# Nanobody design against a RelE/ParE family toxin

The target is a type II toxin-antitoxin system RelE/ParE family toxin from a Micrarchaeota archaeon.

Target sequence: MTYELVWTPKSLQRLREFDRKTALRIAEKLERAKEFPHHFFIKLADADSWRMRVGDYRVICFIDDRERKLVVETLGHRKKIYK

Starting nanobody, numbered sequentially along the chain: QVQLVESGGGLVQPGGSLRLSCAASGSTFSNRPRGWYRQAPGKQRELVAHIVGNVLTIYADSVKGRFTISRDNAKNTVYLQMNSLKPEDTAVYYCNEAKNVLAMLLGRPDSADISWGQGTQVTVSS

Here is the predicted structure of the unmutated complex.
């Protein structure tokens, strides 16, 4: 069952900071992840958040199984994602 | 189905300004990307600007600093403020609504994932 992909204002601002090629790679992988989000994301031990890798970039999501929503909380380069 | 209606086009002198409006009705969603494209005679339709929510804006290099996209969600309307107009801005301007951010980023004018308005003519001439 496909989840609804939801972009937060923070995640949209982060997406704007990337070049077009990188933004496309991230968006394409997120659209594929909607089908099986727990397959694409790894649960973070210190939060209710989940992480997906896209090359050198990381996408942090909240996966709402009740509402069937994949909420993109933030994204960024692997060295900067937690700042 | 969403219906998009552009307005505000016209004839203007170089250096002038125009404000285009794109009213959406029917099955529209405030979280879907909206945008403006333009097509000059004999040329392919090209991106002018996108807006996602009220936060993410993307502009073609040729219009950066001169054009501003904005939206009023209460009216389901997107605007394009065009300042410092040049003859090369002459074109039919089309607004659109994309199904999602991926469709917006791909930017394919013939995509089934993008809904288009009928267009409004902008002519910049002495």
């Amino acid at each position: 069952m496909t989840y609804e992909l939801v972009w937060t204002p923070k995640s949209l601002q982060r997406l704007r900071e990337f070049d077009r090629k990188t933004a496309l790679r991230i968006a394409e992988k997120l659209e594929r992840a909607k089908e099986f989000p727990h397959h694409f994301f790894i649960k973070l031990a210190d939060a209710d958040s989940w992480r997906m890798r896209v090359g050198d970039y990381r996408v942090i999501c909240f996966i709402d199984d009740r509402e069937r929503k994949l909420v993109v909380e933030t994204l960024g380069h692997r060295k900067k994602i937690y700042k | 189905q969403v219906q998009l209606v552009e307005s505000g086009g016209g004839l203007v002198q170089p250096g002038g300004s125009l404000r285009l409006s794109c009213a959406a009705s029917g099955s529209t969603f405030s979280n879907r990307p909206r945008g403006w494209y333009r097509q000059a005679p004999g040329k392919q339709r090209e991106l002018v600007a996108h807006i996602v929510g009220n936060v993410l804006t993307i502009y073609a290099d040729s219009v950066k600093g001169r054009f501003t996209i904005s939206r009023d969600n209460a009216k389901n309307t997107v605007y394009l403020q065009m300042n410092s107009l040049k003859p090369e801005d002459t074109a039919v301007y089309y607004c659109n609504e994309a199904k999602n951010v991926l469709a917006m980023l791909l930017g394919r004018p013939d995509s089934a994932d993008i809904s288009w308005g009928q267009g409004t003519q902008v002519t910049v001439s002495s």

All structures and outcomes here come from computation, and none from experiment.

## CDR2 and CDR3 at the target's helices

The first candidate combines Leu56Phe, Leu105Val and Leu106Ile, and its predicted binding is far weaker than the starting design's. Originally, Leu56 in CDR2 rests on the target's Leu12 and Arg16. In CDR3, Leu105 and Leu106 both touch target Leu24 and make backbone hydrogen bonds to Arg20. The variant has no reliable placement, so blame cannot be assigned, though two side chains that branch next to the backbone may fit this loop poorly.

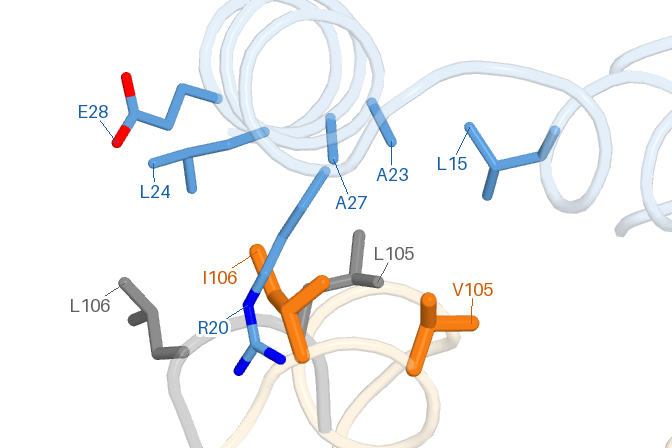
Leu105Val and Leu106Ile near target Arg20, Ala23 and Leu24, with old side chains in gray, new ones in orange and target residues in blue. Only one of the repeated predictions is pictured each time, with dashes for its possible hydrogen bonds; the text follows the consensus of the predictions, so the two can differ.

With Val55Ile and Leu106Arg, the nanobody is predicted to bind better. Ile55 keeps valine's contact with target Pro9, trades Gln13 for Leu12 and adds a backbone hydrogen bond to Arg16. Arg106 gives up Leu24 but forms a salt bridge with target Glu28. Either the larger hydrophobic group or the charge pairing could explain the gain, and both carry forward in the best design so far.

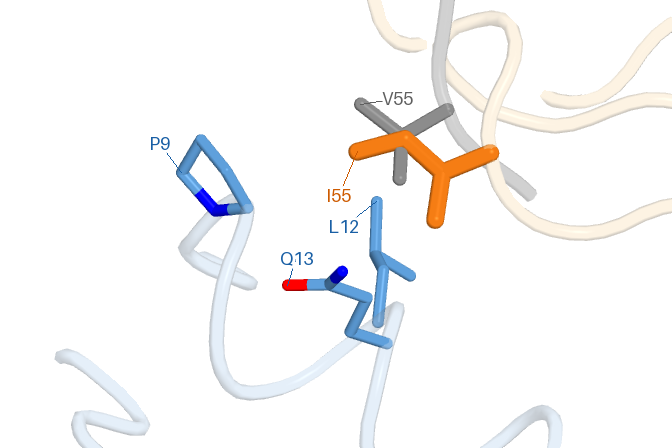
Val55Ile beside target Pro9, Leu12 and Gln13.

Next come Ile55Val, Leu56Glu and Val101Thr, which make predicted binding much weaker. The model cannot settle on a binding position. Valine at 55 was tolerated at the start, so the polar substitutions are likelier culprits. Glutamate might seem a good partner for target Arg16, but it replaces a hydrophobic contact, while threonine puts a hydroxyl where Val101 meets target Trp7.

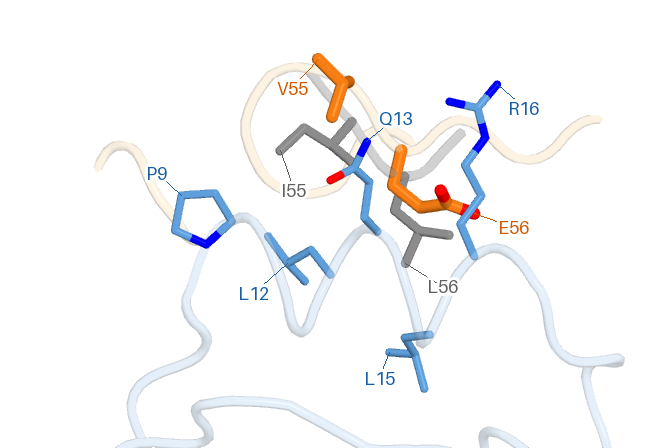
Leu56Glu and Ile55Val overlaid on the earlier design's pose, near target Leu12 and Arg16.

A candidate carrying Asn100Tyr and Leu102Met is predicted to bind far worse. In the best design so far, Asn100 only grazes target Glu31, while Leu102 lies across Ala27, Glu28 and Glu31. A bulky ring could crowd this spot, or flexible methionine could fill it less well, but no dependable complex emerges to distinguish the two.

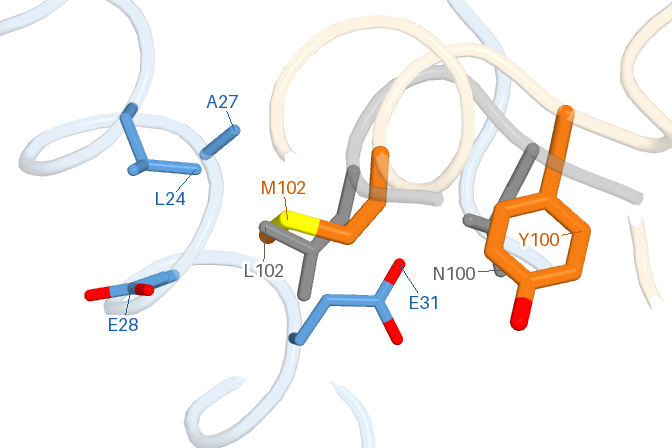
Leu102Met and Asn100Tyr near target Ala27, Glu28 and Glu31.

Ile55Val, Leu102Glu and Leu105Asn together weaken predicted binding sharply, leaving the placement uncertain. Glu102 would bring a negative charge up to the target's Glu28 and Glu31. Asn105 would put an amide against nonpolar Ala23 and Leu24. Both look unfavorable, although neither is tested alone.

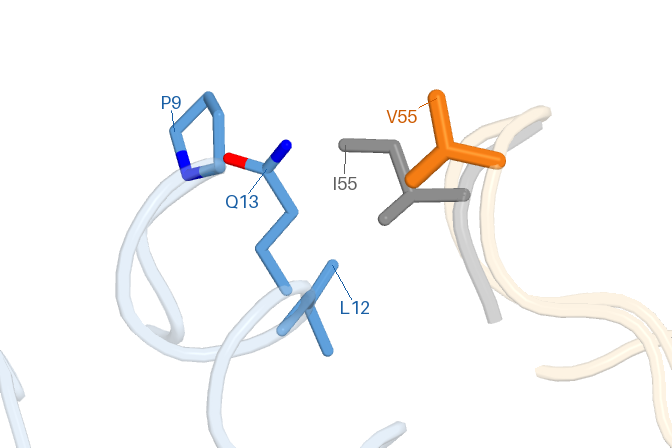
Ile55Val overlaid on the earlier design's pose, by target Pro9, Leu12 and Gln13.

On its own, Leu102His gives weaker predicted binding. Histidine touches the same target residues as leucine, Ala27, Glu28 and Glu31, but the binder's Arg106 loses its salt bridge to Glu28. The flat, polar ring may disturb that neighboring pair, so keeping a residue's own contacts is not always enough.

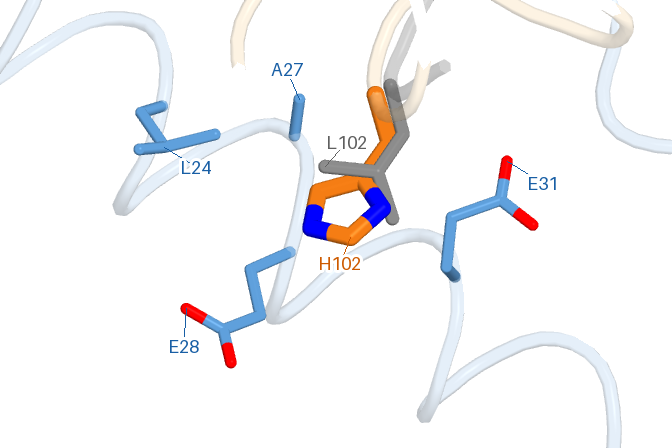
Leu102His against target Ala27, Glu28 and Glu31.

## The surfaces around target Pro9 and Leu24

The single substitution Gly53Met strengthens predicted binding. Glycine has no side chain and makes no lasting contact, whereas methionine reaches the target's Pro9 and Leu12. It probably covers nonpolar surface that CDR2 had left partly open. Met53 joins the best design so far.

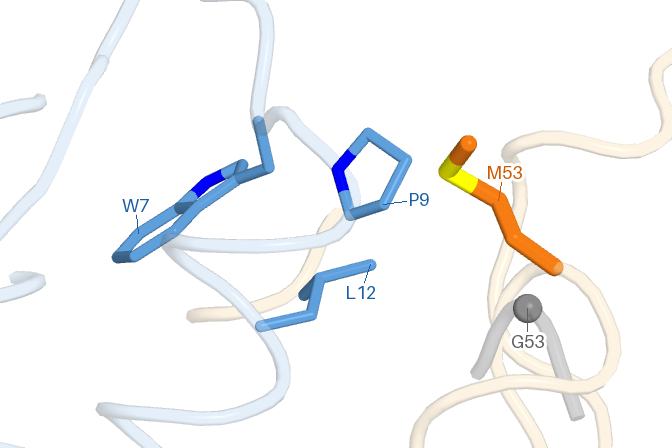
Gly53Met near target Trp7, Pro9 and Leu12.

Predicted binding is far weaker with Leu105Thr alone, and the nanobody no longer has a well-defined position on the target. Leucine touches target Ala23 and Leu24 while its backbone bonds to Arg20. Threonine is shorter, polar and branched next to the backbone, so it likely fails to fill this hydrophobic site.

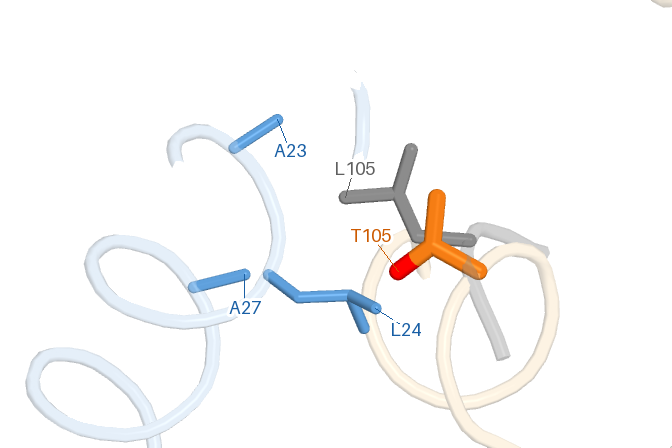
Leu105Thr overlaid on the earlier design's pose, near target Ala23, Leu24 and Ala27.

Pairing Leu56Phe with Leu102Ile yields a candidate predicted to bind much worse. Phe56 retains target Leu12 and Arg16 and adds Leu15, and the binder's Ile55 gains contact with Leu12. Ile102, however, loses target Ala27 and touches only the two glutamates. That points toward position 102, where leucine's shape may matter as much as its hydrophobicity.

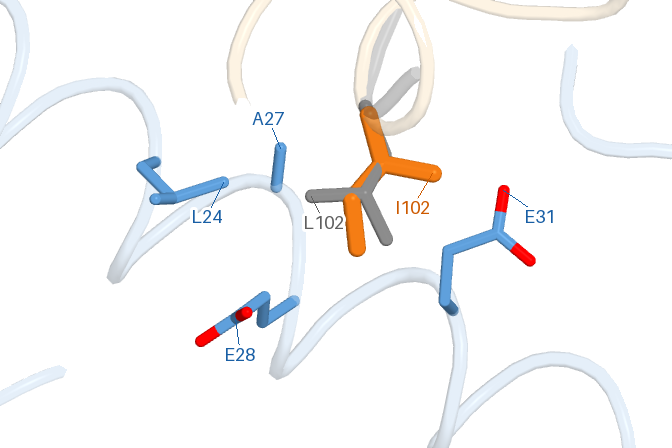
Leu102Ile near target Ala27, Glu28 and Glu31.

For Thr57Leu, Leu105Ile and Arg106Ile, predicted binding is weaker. Position 57 merely brushes target Arg16 either way. Ile105 keeps its Arg20 bond and Ala23 contact but shifts from Leu24 to Leu15 and Ala27. Ile106 touches Leu24 and Ala27, giving up both the Glu28 salt bridge and its own Arg20 bond.

Contacts shift elsewhere too: the binder's Met53 loses Leu12 and Leu102 trades Glu28 for Leu5, while Ile55 and Leu56 gain neighbors. The new hydrophobic contacts apparently do not make up for the losses.

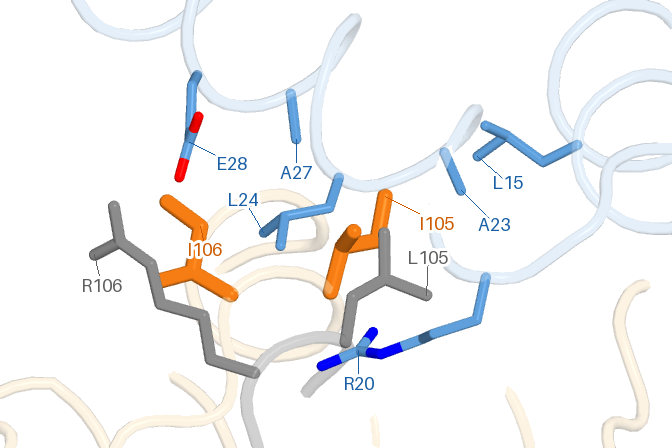
Leu105Ile and Arg106Ile among target Leu15, Arg20, Leu24, Ala27 and Glu28.

## CDR1 and the regions near target Trp7 and Glu31

The nanobody is predicted to bind worse with Arg32Tyr and Asn100Thr. Position 32 in CDR1 has no persistent target contact in either form, and Thr100 sits against target Glu31 more fully than asparagine did. These contacts do not explain the decline.

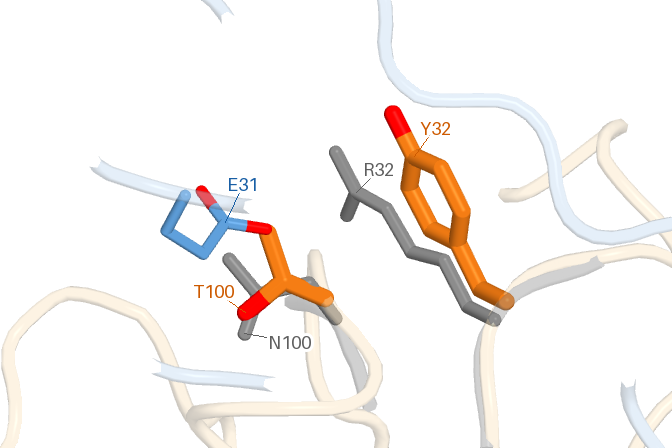
Asn100Thr and Arg32Tyr, with target Glu31.

Val101Lys, Leu105Tyr and Arg106Ala produce a steep drop in predicted binding, with no trustworthy arrangement of the complex. Lysine brings a charge to the contact with target Trp7, tyrosine may be too large for the site by Ala23 and Leu24, and alanine cannot pair with Glu28. Any of these could contribute.

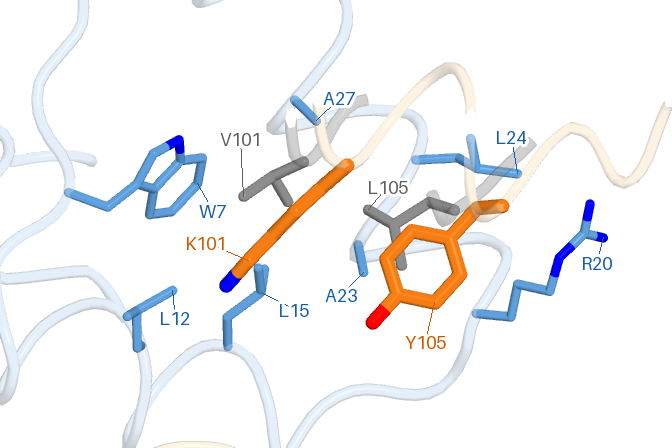
Val101Lys and Leu105Tyr overlaid on the earlier design's pose, near target Trp7, Ala23 and Leu24.

Combining Phe29Ser, Arg34Met and Leu56Phe makes predicted binding stronger, and all three enter the best design so far. Phe56 again adds target Leu15 to Leu12 and Arg16. Positions 29 and 34 have no steady target contact before or after, yet the binder's Asn31 now meets Val6 and Trp7 and hydrogen-bonds to the Trp7 backbone. Arg106 loses its backbone bond to Arg20.

The CDR1 substitutions may reposition their loop, but their share cannot be separated from that of Phe56. This result also adds to the suspicion that Leu102Ile caused the earlier pair's decline.

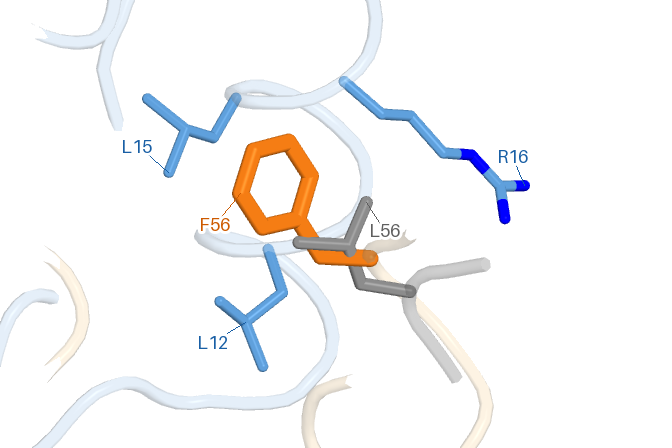
Leu56Phe against target Leu12, Leu15 and Arg16.

With Asn31Asp, Arg32Tyr and Asn100Thr, predicted binding becomes weaker. Asp31 loses asparagine's contacts with target Val6 and Trp7, plausibly because a carboxylate cannot donate a hydrogen bond as an amide does. Thr100 still touches target Glu31 but lacks the hydrogen bond that Asn100 now makes there. Tyr32 stays out of contact, and Ile55 picks up a contact with target Arg16. Since Arg32Tyr and Asn100Thr already lowered the prediction together, Asp31 need not be the cause.

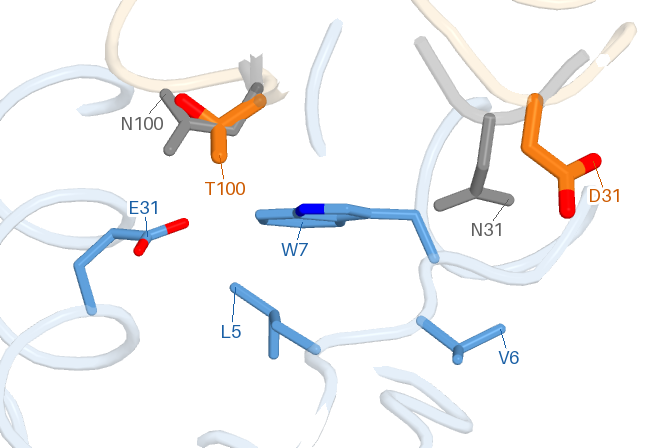
Asn31Asp and Asn100Thr, with target Val6, Trp7 and Glu31.

## The interface rim and the site at target Leu15

Arg32Tyr, Ala112Pro and Ile114Leu leave predicted binding about the same. None of these positions holds a contact with the target. The binder's Asn31 stops resting against Trp7 and Asn100 loses its bond to Glu31, at no clear cost. Tyr32 seems tolerated here, which tentatively implicates Thr100 in the two earlier candidates containing both.

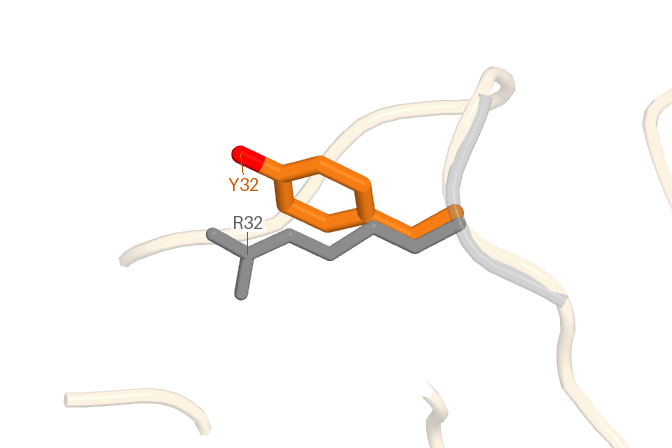
Arg32Tyr, with no target residue close enough to draw.

By itself, Ile114Leu makes no appreciable difference to predicted binding. It exchanges similar side chains at a CDR3 position that does not engage the target. Asn31 again loses its packing against target Trp7, suggesting that this contact is dispensable.

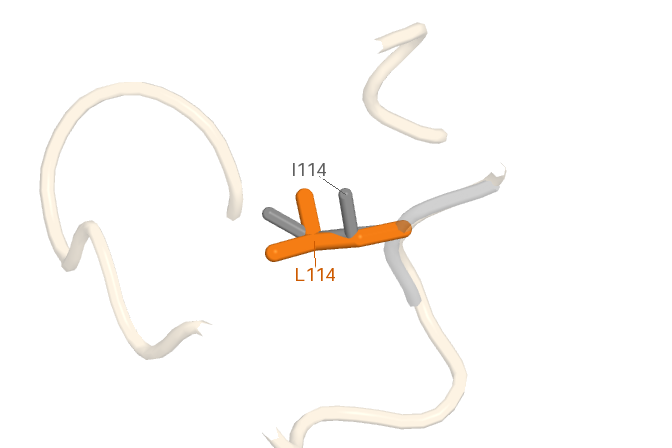
Ile114Leu, with no target residue within drawing range.

After Phe56Tyr, predicted binding is essentially unchanged. Tyrosine touches the same target residues, Leu12, Leu15 and Arg16, so the ring appears to do the work while the hydroxyl adds little. Phenylalanine stays.

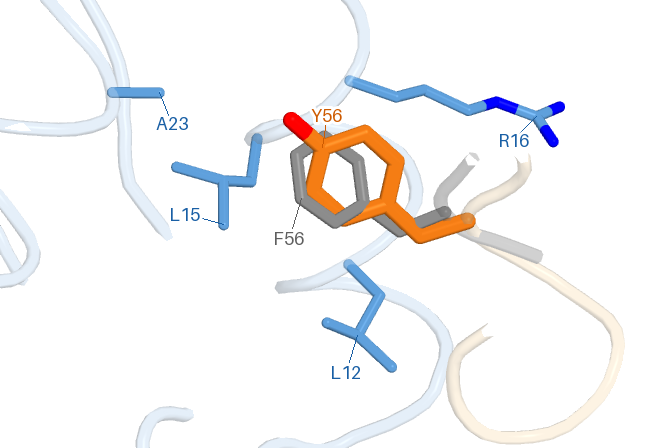
Phe56Tyr among target Leu12, Leu15, Arg16 and Ala23.

## The complete interface

The best design overall carries Phe29Ser, Arg34Met, Gly53Met, Val55Ile, Leu56Phe and Leu106Arg. It is predicted to bind far better than the starting nanobody, and its interface is modelled with confidence.

Final sequence: QVQLVESGGGLVQPGGSLRLSCAASGSTSSNRPMGWYRQAPGKQRELVAHIVMNIFTIYADSVKGRFTISRDNAKNTVYLQMNSLKPEDTAVYYCNEAKNVLAMLRGRPDSADISWGQGTQVTVSS

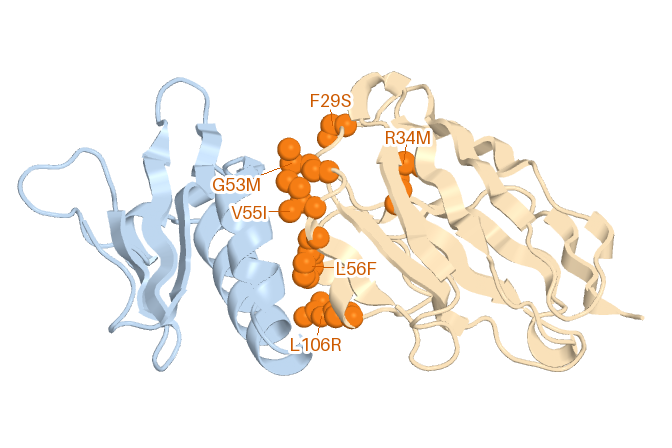
The whole final complex, with the target in pale blue, the binder in pale orange and side chains that differ from the start as orange spheres.

The predictions favor a hydrophobic CDR2, with Val52, Met53, Ile55 and Phe56 covering the target's helical face from Pro9 to Arg16. Methionine at 53 is the one gain shown in isolation, and either phenylalanine or tyrosine suits 56.

In CDR3, they favor Val101 against target Trp7, Leu102 across Ala27, Glu28 and Glu31, and Leu105 on Ala23 and Leu24 with its backbone bonded to Arg20. Every candidate that replaces either leucine is predicted to bind worse, though only Leu102His and Leu105Thr are tested alone. Around these nonpolar contacts, the preferred polar residues are Arg106 for target Glu28 and, less certainly, Asn31 for the Trp7 backbone and Asn100 for Glu31.

The predictions argue against polar replacements at 102 and 105 and, on evidence from combined substitutions only, against charges at 56 and 101 or loss of Arg106. Even isoleucine should not be assumed to stand in for the two CDR3 leucines.